Researcher: The target is D,D-heptose 1,7-bisphosphate phosphatase from Actinomycetes.

Target sequence: MHRAAAPEPVLAVLFDRDDTIIEDGPFLNDPNGVRPRPGAERALRALRDRGLLVAVVTNQSGVARGLITTDQLREVNAEVDAQLGPFDSWQVCVHDDADGCECRKPRPGMVLAAAAALGVPPERCVMIGDTGGDVNAGLAAGAAAVLVPTARTRAEEVDAASAHPRARVADTITDAVHAVLREAR

Starting minibinder: RRRRRRRRRRRRRYREYEEKISELLKKIKELAKESGDEKLLKLLAKFKENFEELFKIDPDEPIDFEKLRDLEQEAEFLLQQLKKKKKKR

Folding the sequences together gives this model.
Amino acid sequence: MHRAAAPEPVLAVLFDRDDTIIEDGPFLNDPNGVRPRPGAERALRALRDRGLLVAVVTNQSGVARGLITTDQLREVNAEVDAQLGPFDSWQVCVHDDADGCECRKPRPGMVLAAAAALGVPPERCVMIGDTGGDVNAGLAAGAAAVLVPTARTRAEEVDAASAHPRARVADTITDAVHAVLREAR
Amino acid sequence: RRRRRRRRRRRRRYREYEEKISELLKKIKELAKESGDEKLLKLLAKFKENFEELFKIDPDEPIDFEKLRDLEQEAEFLLQQLKKKKKKR
């Protein structure tokens, strides 16, 4: 079994939106409801100050389910970008699982698309999110991953992230970014 | 033998998740019938469909936690809308 760790520094960090950089609300459809999570602004600044690219990678199945319009989603994401951006790439999957798309996490399509848009190999990316879907999307693309658990995270997902050689668990987004920056040296 | 123990644990957790969502579905169904709101009844029908789809799959397959979270979020949305209807006036 080969060691999976890459010796080259990280070039980009890809974030889940909900419960990672903003507080989640069920089917957030109003830009006035955008609330950055504690530490998100500082974490993103630290990455940018070190010259790393940052992107958002988000499943938004509320669109396919008819609970969020595409215009509402655009307005919410524009507000997230205004408060926490500019992000170097936005990757948004609006599909339901029944649509059979390649972009919905845990499939790697959005991570691969982000890496391509940023001009970096996926192996130089880290995917940060609060679910096993985030971790698995990153790992399937060849990236590293950091799980930052929330109340919605399952114990099975924490166990899996702890066991994978290219994944880790961090207590906060700040801790996750600090770990990335230490290994970028 | 270790594969069999892991499979039994996964099946038990699968049933626990199914039971939890089924309990929520019962609550939503009763409140939705009282409300008579056609939009909420359509959302309930879609929720039931998604629930049945997720739990029809072979319990030996890994649980799709993204689908499970979507179901939980949809249930939360439906309950919020039904609570608003009860409090209107």
């Amino acid at each position: 079994m080969h060691r999976a760790a890459a010796p080259e520094p990280v070039l980009a960090v890809l974030f889940d939106r909900d419960d990672t950089i903003i507080e989640d609300g069920p089917f957030l459809n109003d830009p006035n409801g955008v609330r950055p999570r504690p530490g998100a602004e500082r974490a993103l600044r630290a990455l940018r100050d070190r010259g790393l690219l940052v992107a958002v990678v988000t499943n938004q199945s509320g669109v396919a389910r008819g609970l969020i319009t595409t215009d509402q989603l655009r307005e919410v994401n524009a507000e997230v970008d205004a408060q926490l951006g500019p992000f170097d790439s936005w990757q948004v999957c609006v599909h339901d699982d029944a649509d059979g798309c390649e972009c919905r996490k845990p499939r790697p399509g959005m991570v691969l698309a982000a890496a391509a848009a940023l001009g970096v190999p996926p192996e130089r990316c880290v995917m940060i999110g609060d679910t096993g879907g985030d971790v698995n999307a990153g790992l399937a693309a060849g990236a590293a991953a950091v799980l930052v658990p929330t109340a919605r995270t399952r114990a099975e997902e924490v166990d899996a992230a702890s066991a994978h050689p290219r994944a880790r668990v961090a207590d906060t987004i700040t801790d996750a970014v600090h770990a990335v920056l230490r290994e970028a040296r | 033998r270790r594969r069999r123990r892991r499979r039994r644990r996964r099946r038990r957790r699968y049933r626990e998740y199914e039971e939890k969502i089924s309990e929520l579905l019962k609550k939503i169904k009763e409140l939705a019938k009282e409300s008579g709101d056609e939009k909420l009844l359509k959302l309930l029908a879609k929720f039931k469909e998604n629930f049945e789809e997720l739990f029809k799959i072979d319990p030996d397959e890994p649980i799709d936690f993204e689908k499970l979270r979507d179901l939980e979020q949809e249930a939360e949305f439906l309950l919020q809308q039904l609570k608003k209807k009860k409090k209107k006036r």

Modeller: Every structure and binding outcome here is a prediction from a modelled interface, not a measurement.

Researcher: What does Glu72→Ile/Glu76→Pro do? In the binder's third helix, Glu72 forms a salt bridge with the target's Arg154, while Glu76 pairs with its Arg152 and rests against Pro26.

Modeller: It brings a large predicted loss, with no reliable binding pose. Both acids facing those arginines are gone, and proline probably disrupts the helix too.

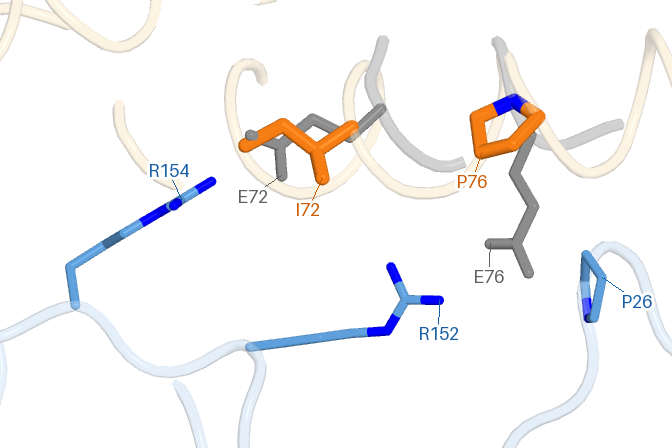
Glu72→Ile/Glu76→Pro overlaid on the earlier pose near Pro26, Arg152 and Arg154, with old side chains gray, new ones orange and target residues blue. Dashes in these pictures mark polar contacts in a single prediction; the text counts only contacts that most of the models share.

Researcher: And Lys46→Tyr/Phe65→Glu/Gln73→Trp? Lys46 has no stable contact, Phe65 lies against the target's Arg154, Glu156 and Glu157, and Gln73 against its Pro26 and Phe27.

Modeller: The calculation strongly disfavors it and finds no convincing placement. Glu65 may be repelled by the target's acids, or tryptophan may crowd the loop.

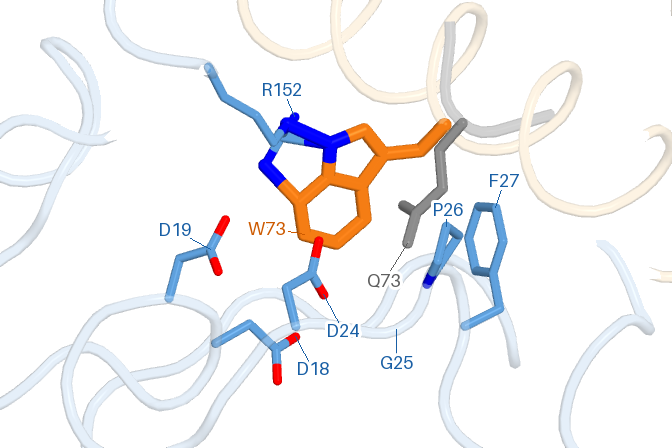
Gln73→Trp beside the target's Asp24, Pro26, Phe27 and Arg152.

Researcher: What about Arg10→Ile/Leu43→His? Arg10 makes no lasting contact, and Leu43, in the second helix, touches the target's Leu67.

Modeller: That gives a predicted gain and becomes the baseline. His43 touches the target's Arg65 as well as Leu67, while Ile10 stays out of contact. The pose shifts: Gln73 reaches the target's Arg152 and Glu74 its Leu67, while several contacts with Glu156 disappear. The new seating may explain the gain, but neither mutation can be credited alone.

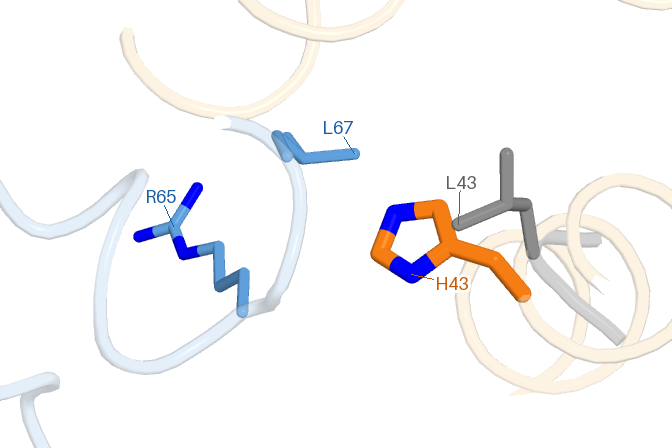
Leu43→His with the target's Arg65 and Leu67.

Researcher: How does Glu74→Lys/Gln81→Glu fare? Glu74 pairs with the target's Arg65 and leans on Phe27 and Leu67, while Gln81 only grazes its Asn29.

Modeller: It underperforms badly in silico, leaving the pose uncertain. Putting lysine beside that arginine plausibly turns attraction into repulsion.

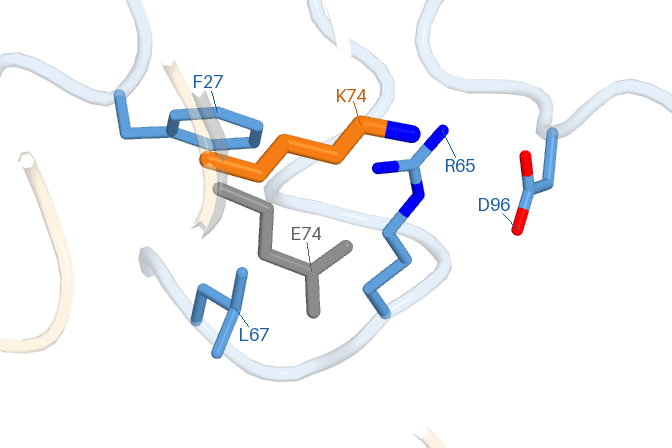
Glu74→Lys overlaid on the earlier pose near the target's Phe27, Arg65 and Leu67.

Researcher: Take Tyr17→Arg/Lys39→Arg/Glu66→Lys. The old residues merely brush the target: Tyr17 at Arg154, Lys39 at Gly66, and Glu66 at Pro106, Gly133 and Arg154.

Modeller: The predicted loss is large, and no dependable pose emerges. Such faint contacts explain little, though added positive charge may suit this arginine-rich surface poorly.

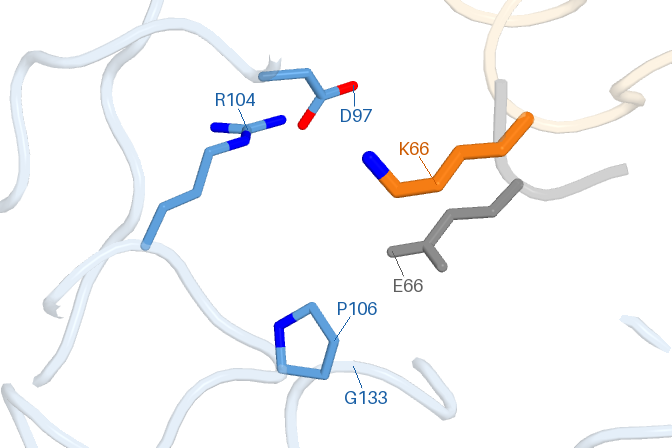
Glu66→Lys near the target's Asp97, Arg104, Pro106 and Gly133.

Researcher: What happens with Arg13→Glu alone? This first-helix arginine forms a salt bridge with the target's Glu156.

Modeller: The calculation favors it, making it the new baseline. Glu13 lies against the target's Arg154 and pairs with its charge, while the binder's Arg6 takes over Glu156. The binder's Arg69 also no longer sits close to Arg154. The likely benefit is that both neighboring target charges now have opposite partners on this helix.

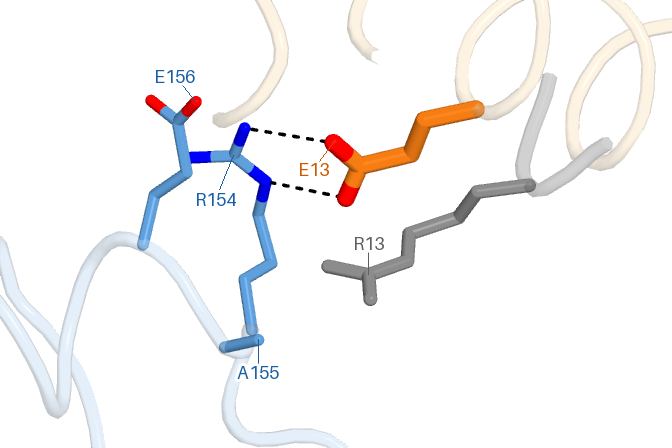
Arg13→Glu with the target's Arg154, Ala155 and Glu156.

Researcher: And Gln73→Asp/Lys85→Ala? Gln73 now rests on the target's Pro26 and Arg152, and Lys85 has no regular partner.

Modeller: This variant underperforms the baseline in silico. Asp73 touches the target's Pro26 and Phe27 and pairs with Arg152, but also approaches Asp24. That repulsion may outweigh the new salt bridge. Ala85 remains out of contact.

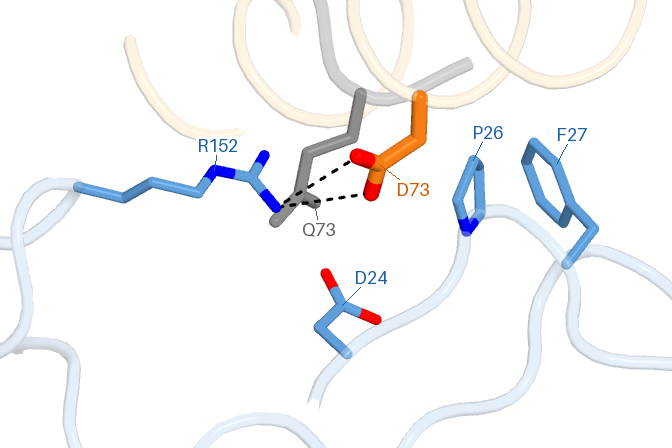
Gln73→Asp among the target's Asp24, Pro26, Phe27 and Arg152.

Researcher: Does Glu52→Lys matter? Glu52, in the second helix, makes no steady contact with the target.

Modeller: Predicted binding is essentially unchanged, so the baseline stays. Lys52 finds no partner either, which is probably why this charge reversal is tolerated.

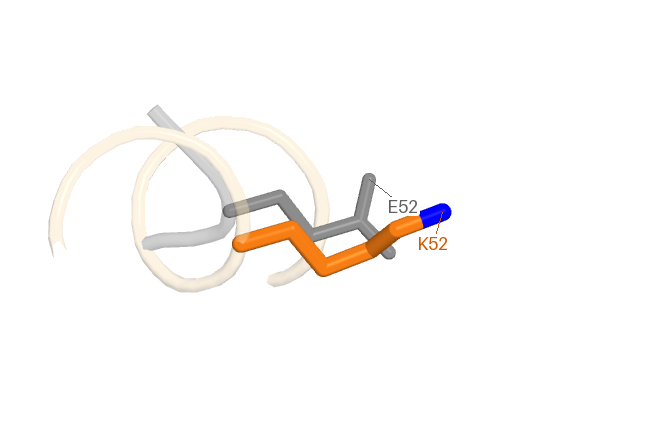
Glu52→Lys, with no target residue near enough to draw.

Researcher: What of Arg6→Gln/Gln73→Lys/Glu76→Tyr? Arg6 pairs with the target's Glu156, Gln73 touches its Pro26 and Arg152, and Glu76 pairs with that arginine.

Modeller: It is heavily disfavored by the calculation. Lys73 bridges to the target's Asp24 and contacts Pro26 and Phe27, but Gln6 only skims Glu156 and Tyr76 hardly reaches Pro26. The new charge pair apparently cannot replace those surrendered.

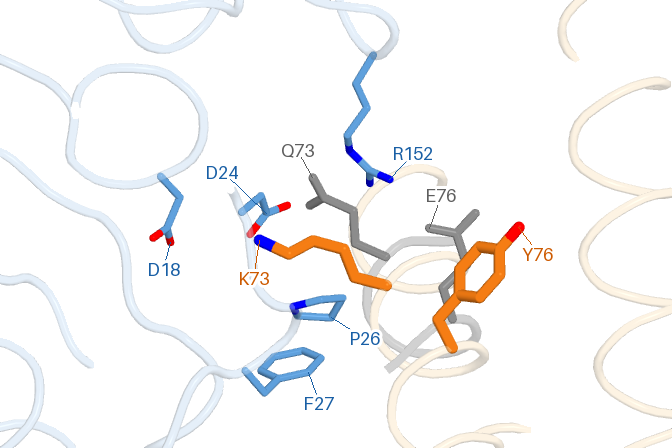
Gln73→Lys/Glu76→Tyr near the target's Asp24, Pro26, Phe27 and Arg152.

Researcher: Suppose Gln73→Asp comes by itself, replacing the glutamine on the target's Pro26 and Arg152.

Modeller: There is a predicted loss again, so this mutation is enough to cause one. Asp73 still pairs with the target's Arg152 while sitting near Asp24. The binder's Lys67 and Asp70 also lose their salt bridges to the target's Asp97 and Arg65, respectively. A neutral amide seems to suit this spot between opposite charges better.

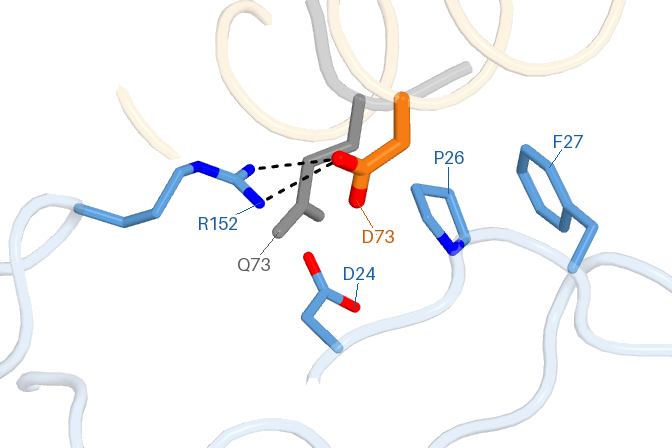
Gln73→Asp alone, with the target's Asp24, Pro26, Phe27 and Arg152.

Researcher: How about Phe65→Leu/Gln73→Phe/Glu74→Gln? Phe65 lies against the target's Arg154, Gln73 against its Pro26 and Arg152, and Glu74 meets its Phe27, Leu67 and Arg65.

Modeller: The variant underperforms severely in silico and has no trustworthy pose. Losing the ring at binder position 65 or adding bulk at 73 could be responsible, but the effects cannot be separated.

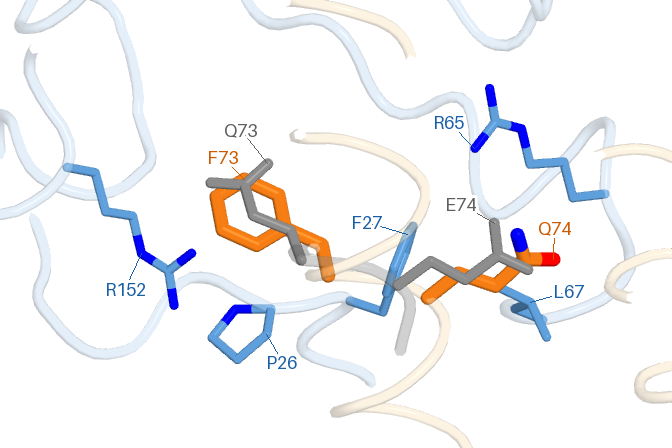
Gln73→Phe/Glu74→Gln near the target's Pro26, Phe27, Arg65, Leu67 and Arg152.

Researcher: Consider Arg6→Ala/Glu13→Arg/Phe65→Trp. Arg6 pairs with the target's Glu156, while Glu13 and Phe65 both contact its Arg154.

Modeller: A large predicted loss follows. Ala6 loses contact, Arg13 returns to the target's Glu156, and Trp65 still lies on Arg154. That arginine loses its acidic partner and again has the binder's Arg69 nearby. Undoing the earlier charge arrangement probably contributes, though the tryptophan may also cost something.

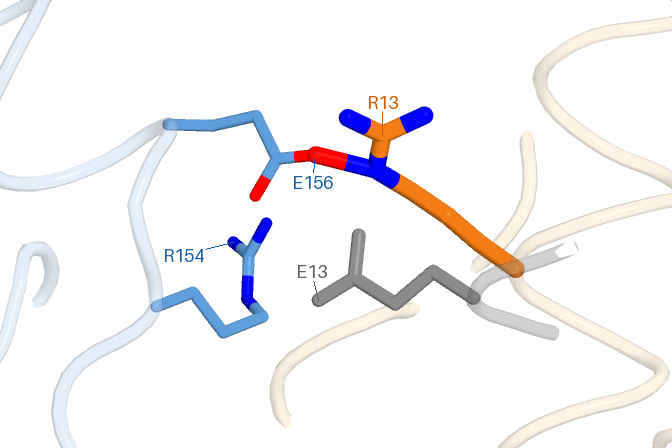
Glu13→Arg beside the target's Arg154 and Glu156.

Researcher: And Gln73→Asp/Glu76→Leu? Both old residues contact the target's Arg152, Glu76 through a salt bridge, and Gln73 also touches Pro26.

Modeller: The calculation disfavors the pair. Leu76 settles against the target's Pro26, and Asp73 pairs with Arg152 but remains near Asp24. Aspartate alone is already unfavorable, so this shows only that leucine does not rescue it.

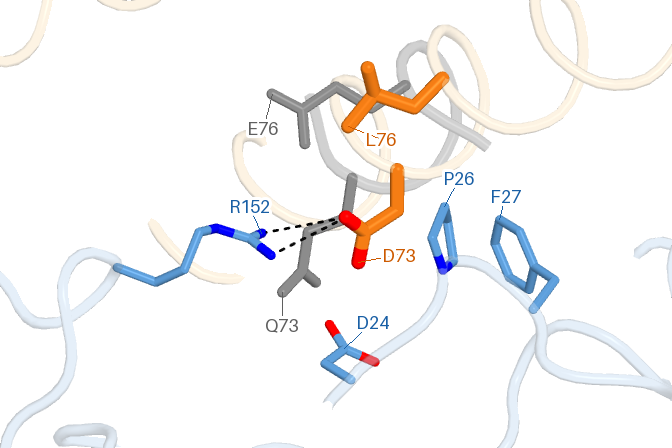
Gln73→Asp/Glu76→Leu with the target's Asp24, Pro26, Phe27 and Arg152.

Researcher: What does Lys67→Ser/Arg69→His do? Lys67 pairs with the target's Asp97. Arg69 lies against its Thr131 and Arg152, hydrogen-bonds to the Arg152 backbone and forms a salt bridge with Glu157.

Modeller: It produces a steep predicted loss. Ser67 hydrogen-bonds to the target's Asp97 and His69 to Arg152, but the links to Thr131 and Glu157 vanish. Histidine, shorter and mostly uncharged, probably cannot span the site as arginine does.

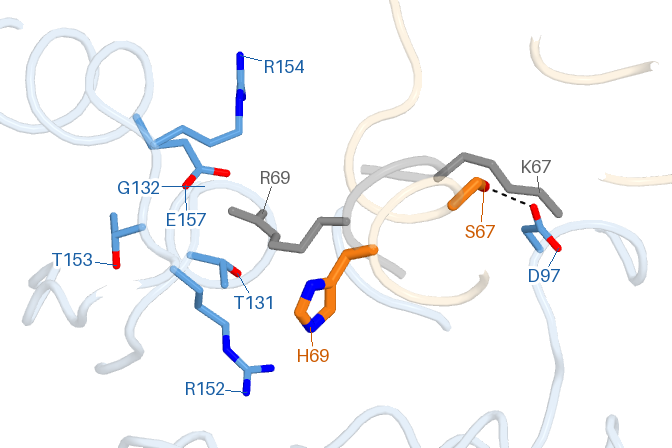
Lys67→Ser/Arg69→His near the target's Asp97, Thr131, Arg152 and Glu157.

Researcher: What about Glu13→Pro/Lys67→Gly/Arg69→Val? These residues pair with the target's Arg154, Asp97 and Glu157, respectively, and Arg69 also holds Thr131 and Arg152.

Modeller: It is strongly disfavored by the calculation, with no credible pose. None of the replacements can form a salt bridge, and proline and glycine may also weaken their helices.

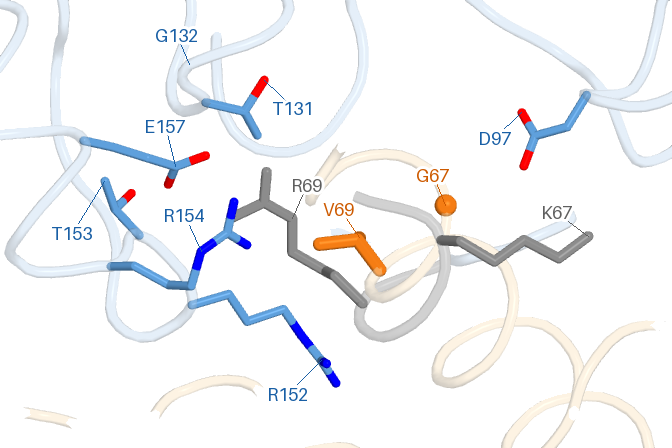
Lys67→Gly/Arg69→Val near the target's Asp97, Thr131, Arg152 and Glu157.

Researcher: How does Lys56→Gly/Glu66→Asp/Glu74→Val compare? Lys56 sits in a loop without stable target contact, and Glu66 is near the target's like-charged Glu157. Glu74 touches its Phe27 and Leu67 and pairs with Arg65.

Modeller: It outperforms the baseline in silico and replaces it. Val74 rests on the target's Phe27, Asp66 stays near Glu157, and Gly56 makes no contact. The binder's His43 gains a hydrogen bond to the target's Gly66 backbone, and Glu76 regains contact with Pro26. A small nonpolar side chain may let this region fit more snugly, although valine's share is not isolated. The salt bridges from binder positions 67 and 74 both disappear, so neither seems essential.

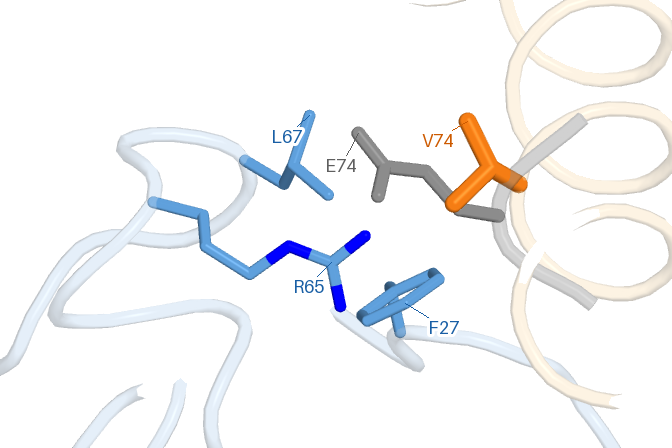
Glu74→Val with the target's Phe27, Arg65 and Leu67.

Researcher: And Arg6→Gln/Glu13→Met/Phe65→Pro? Arg6 pairs with the target's Glu156, Glu13 with its Arg154, and Phe65 lies against that same arginine.

Modeller: The predicted loss is large. Pro65 still touches the target's Arg154, but Gln6 and Met13 have no lasting contacts. Stripping those salt bridges from the first helix is a likely cause, perhaps compounded by losing the aromatic ring.

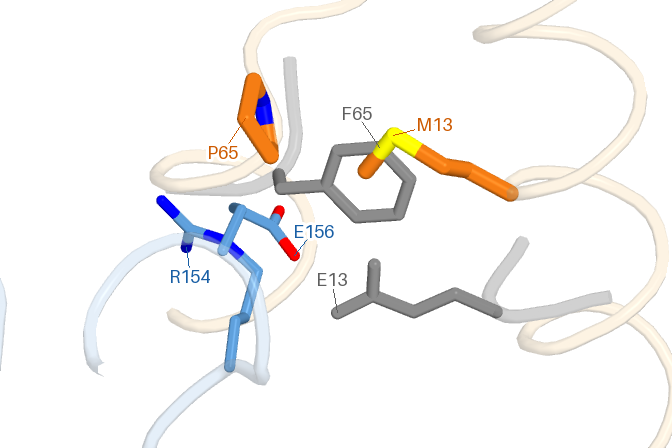
Glu13→Met/Phe65→Pro near the target's Arg154 and Glu156.

Researcher: Which design comes out best overall?

Modeller: The one carrying Arg10→Ile/Arg13→Glu/Leu43→His/Lys56→Gly/Glu66→Asp/Glu74→Val. It far outperforms the start in silico, and its interface is predicted with confidence.

Final sequence: RRRRRRRRRIRREYREYEEKISELLKKIKELAKESGDEKLLKHLAKFKENFEELFGIDPDEPIDFDKLRDLEQVAEFLLQQLKKKKKKR

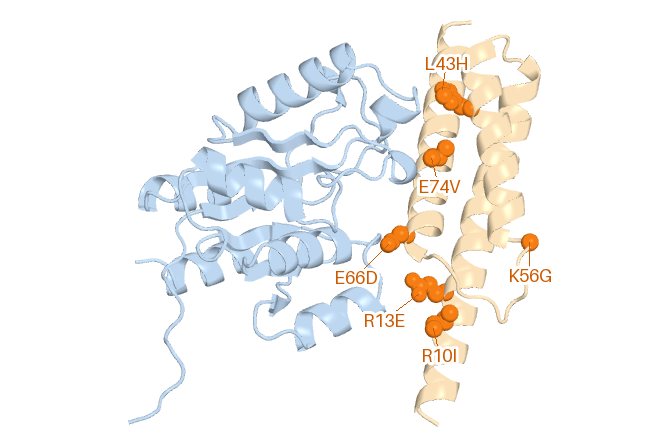
The final complex, with the target pale blue, the binder pale orange and side chains differing from the start as orange spheres.

Researcher: So what does this target want from a binder?

Modeller: The predictions favor matched charges along the target's stretch from Arg152 to Asp159. On the binder, that means acids at 13 and 76 for Arg154 and Arg152, and arginines at 6 and 9 for Glu156 and Asp159. Binder Arg69 reaches the target's Glu157, Thr131 and Arg152 backbone, while Phe65 covers Arg154.

Across the neighboring loops, they favor neutral Gln73 against the target's Pro26, nonpolar Val74 and Phe77 against its Phe27, His43 beside its Gly66 and Leu67, and Asp70 paired with its Arg65.

They disfavor aspartate at binder position 73. Variants that put proline in the contacting helices, shorten Arg69, replace Phe65 or add positive charge near the target's arginines also fare poorly, though those mutations always come with others. The clearest evidence comes from the isolated changes, which support glutamate at binder position 13 and glutamine over aspartate at 73.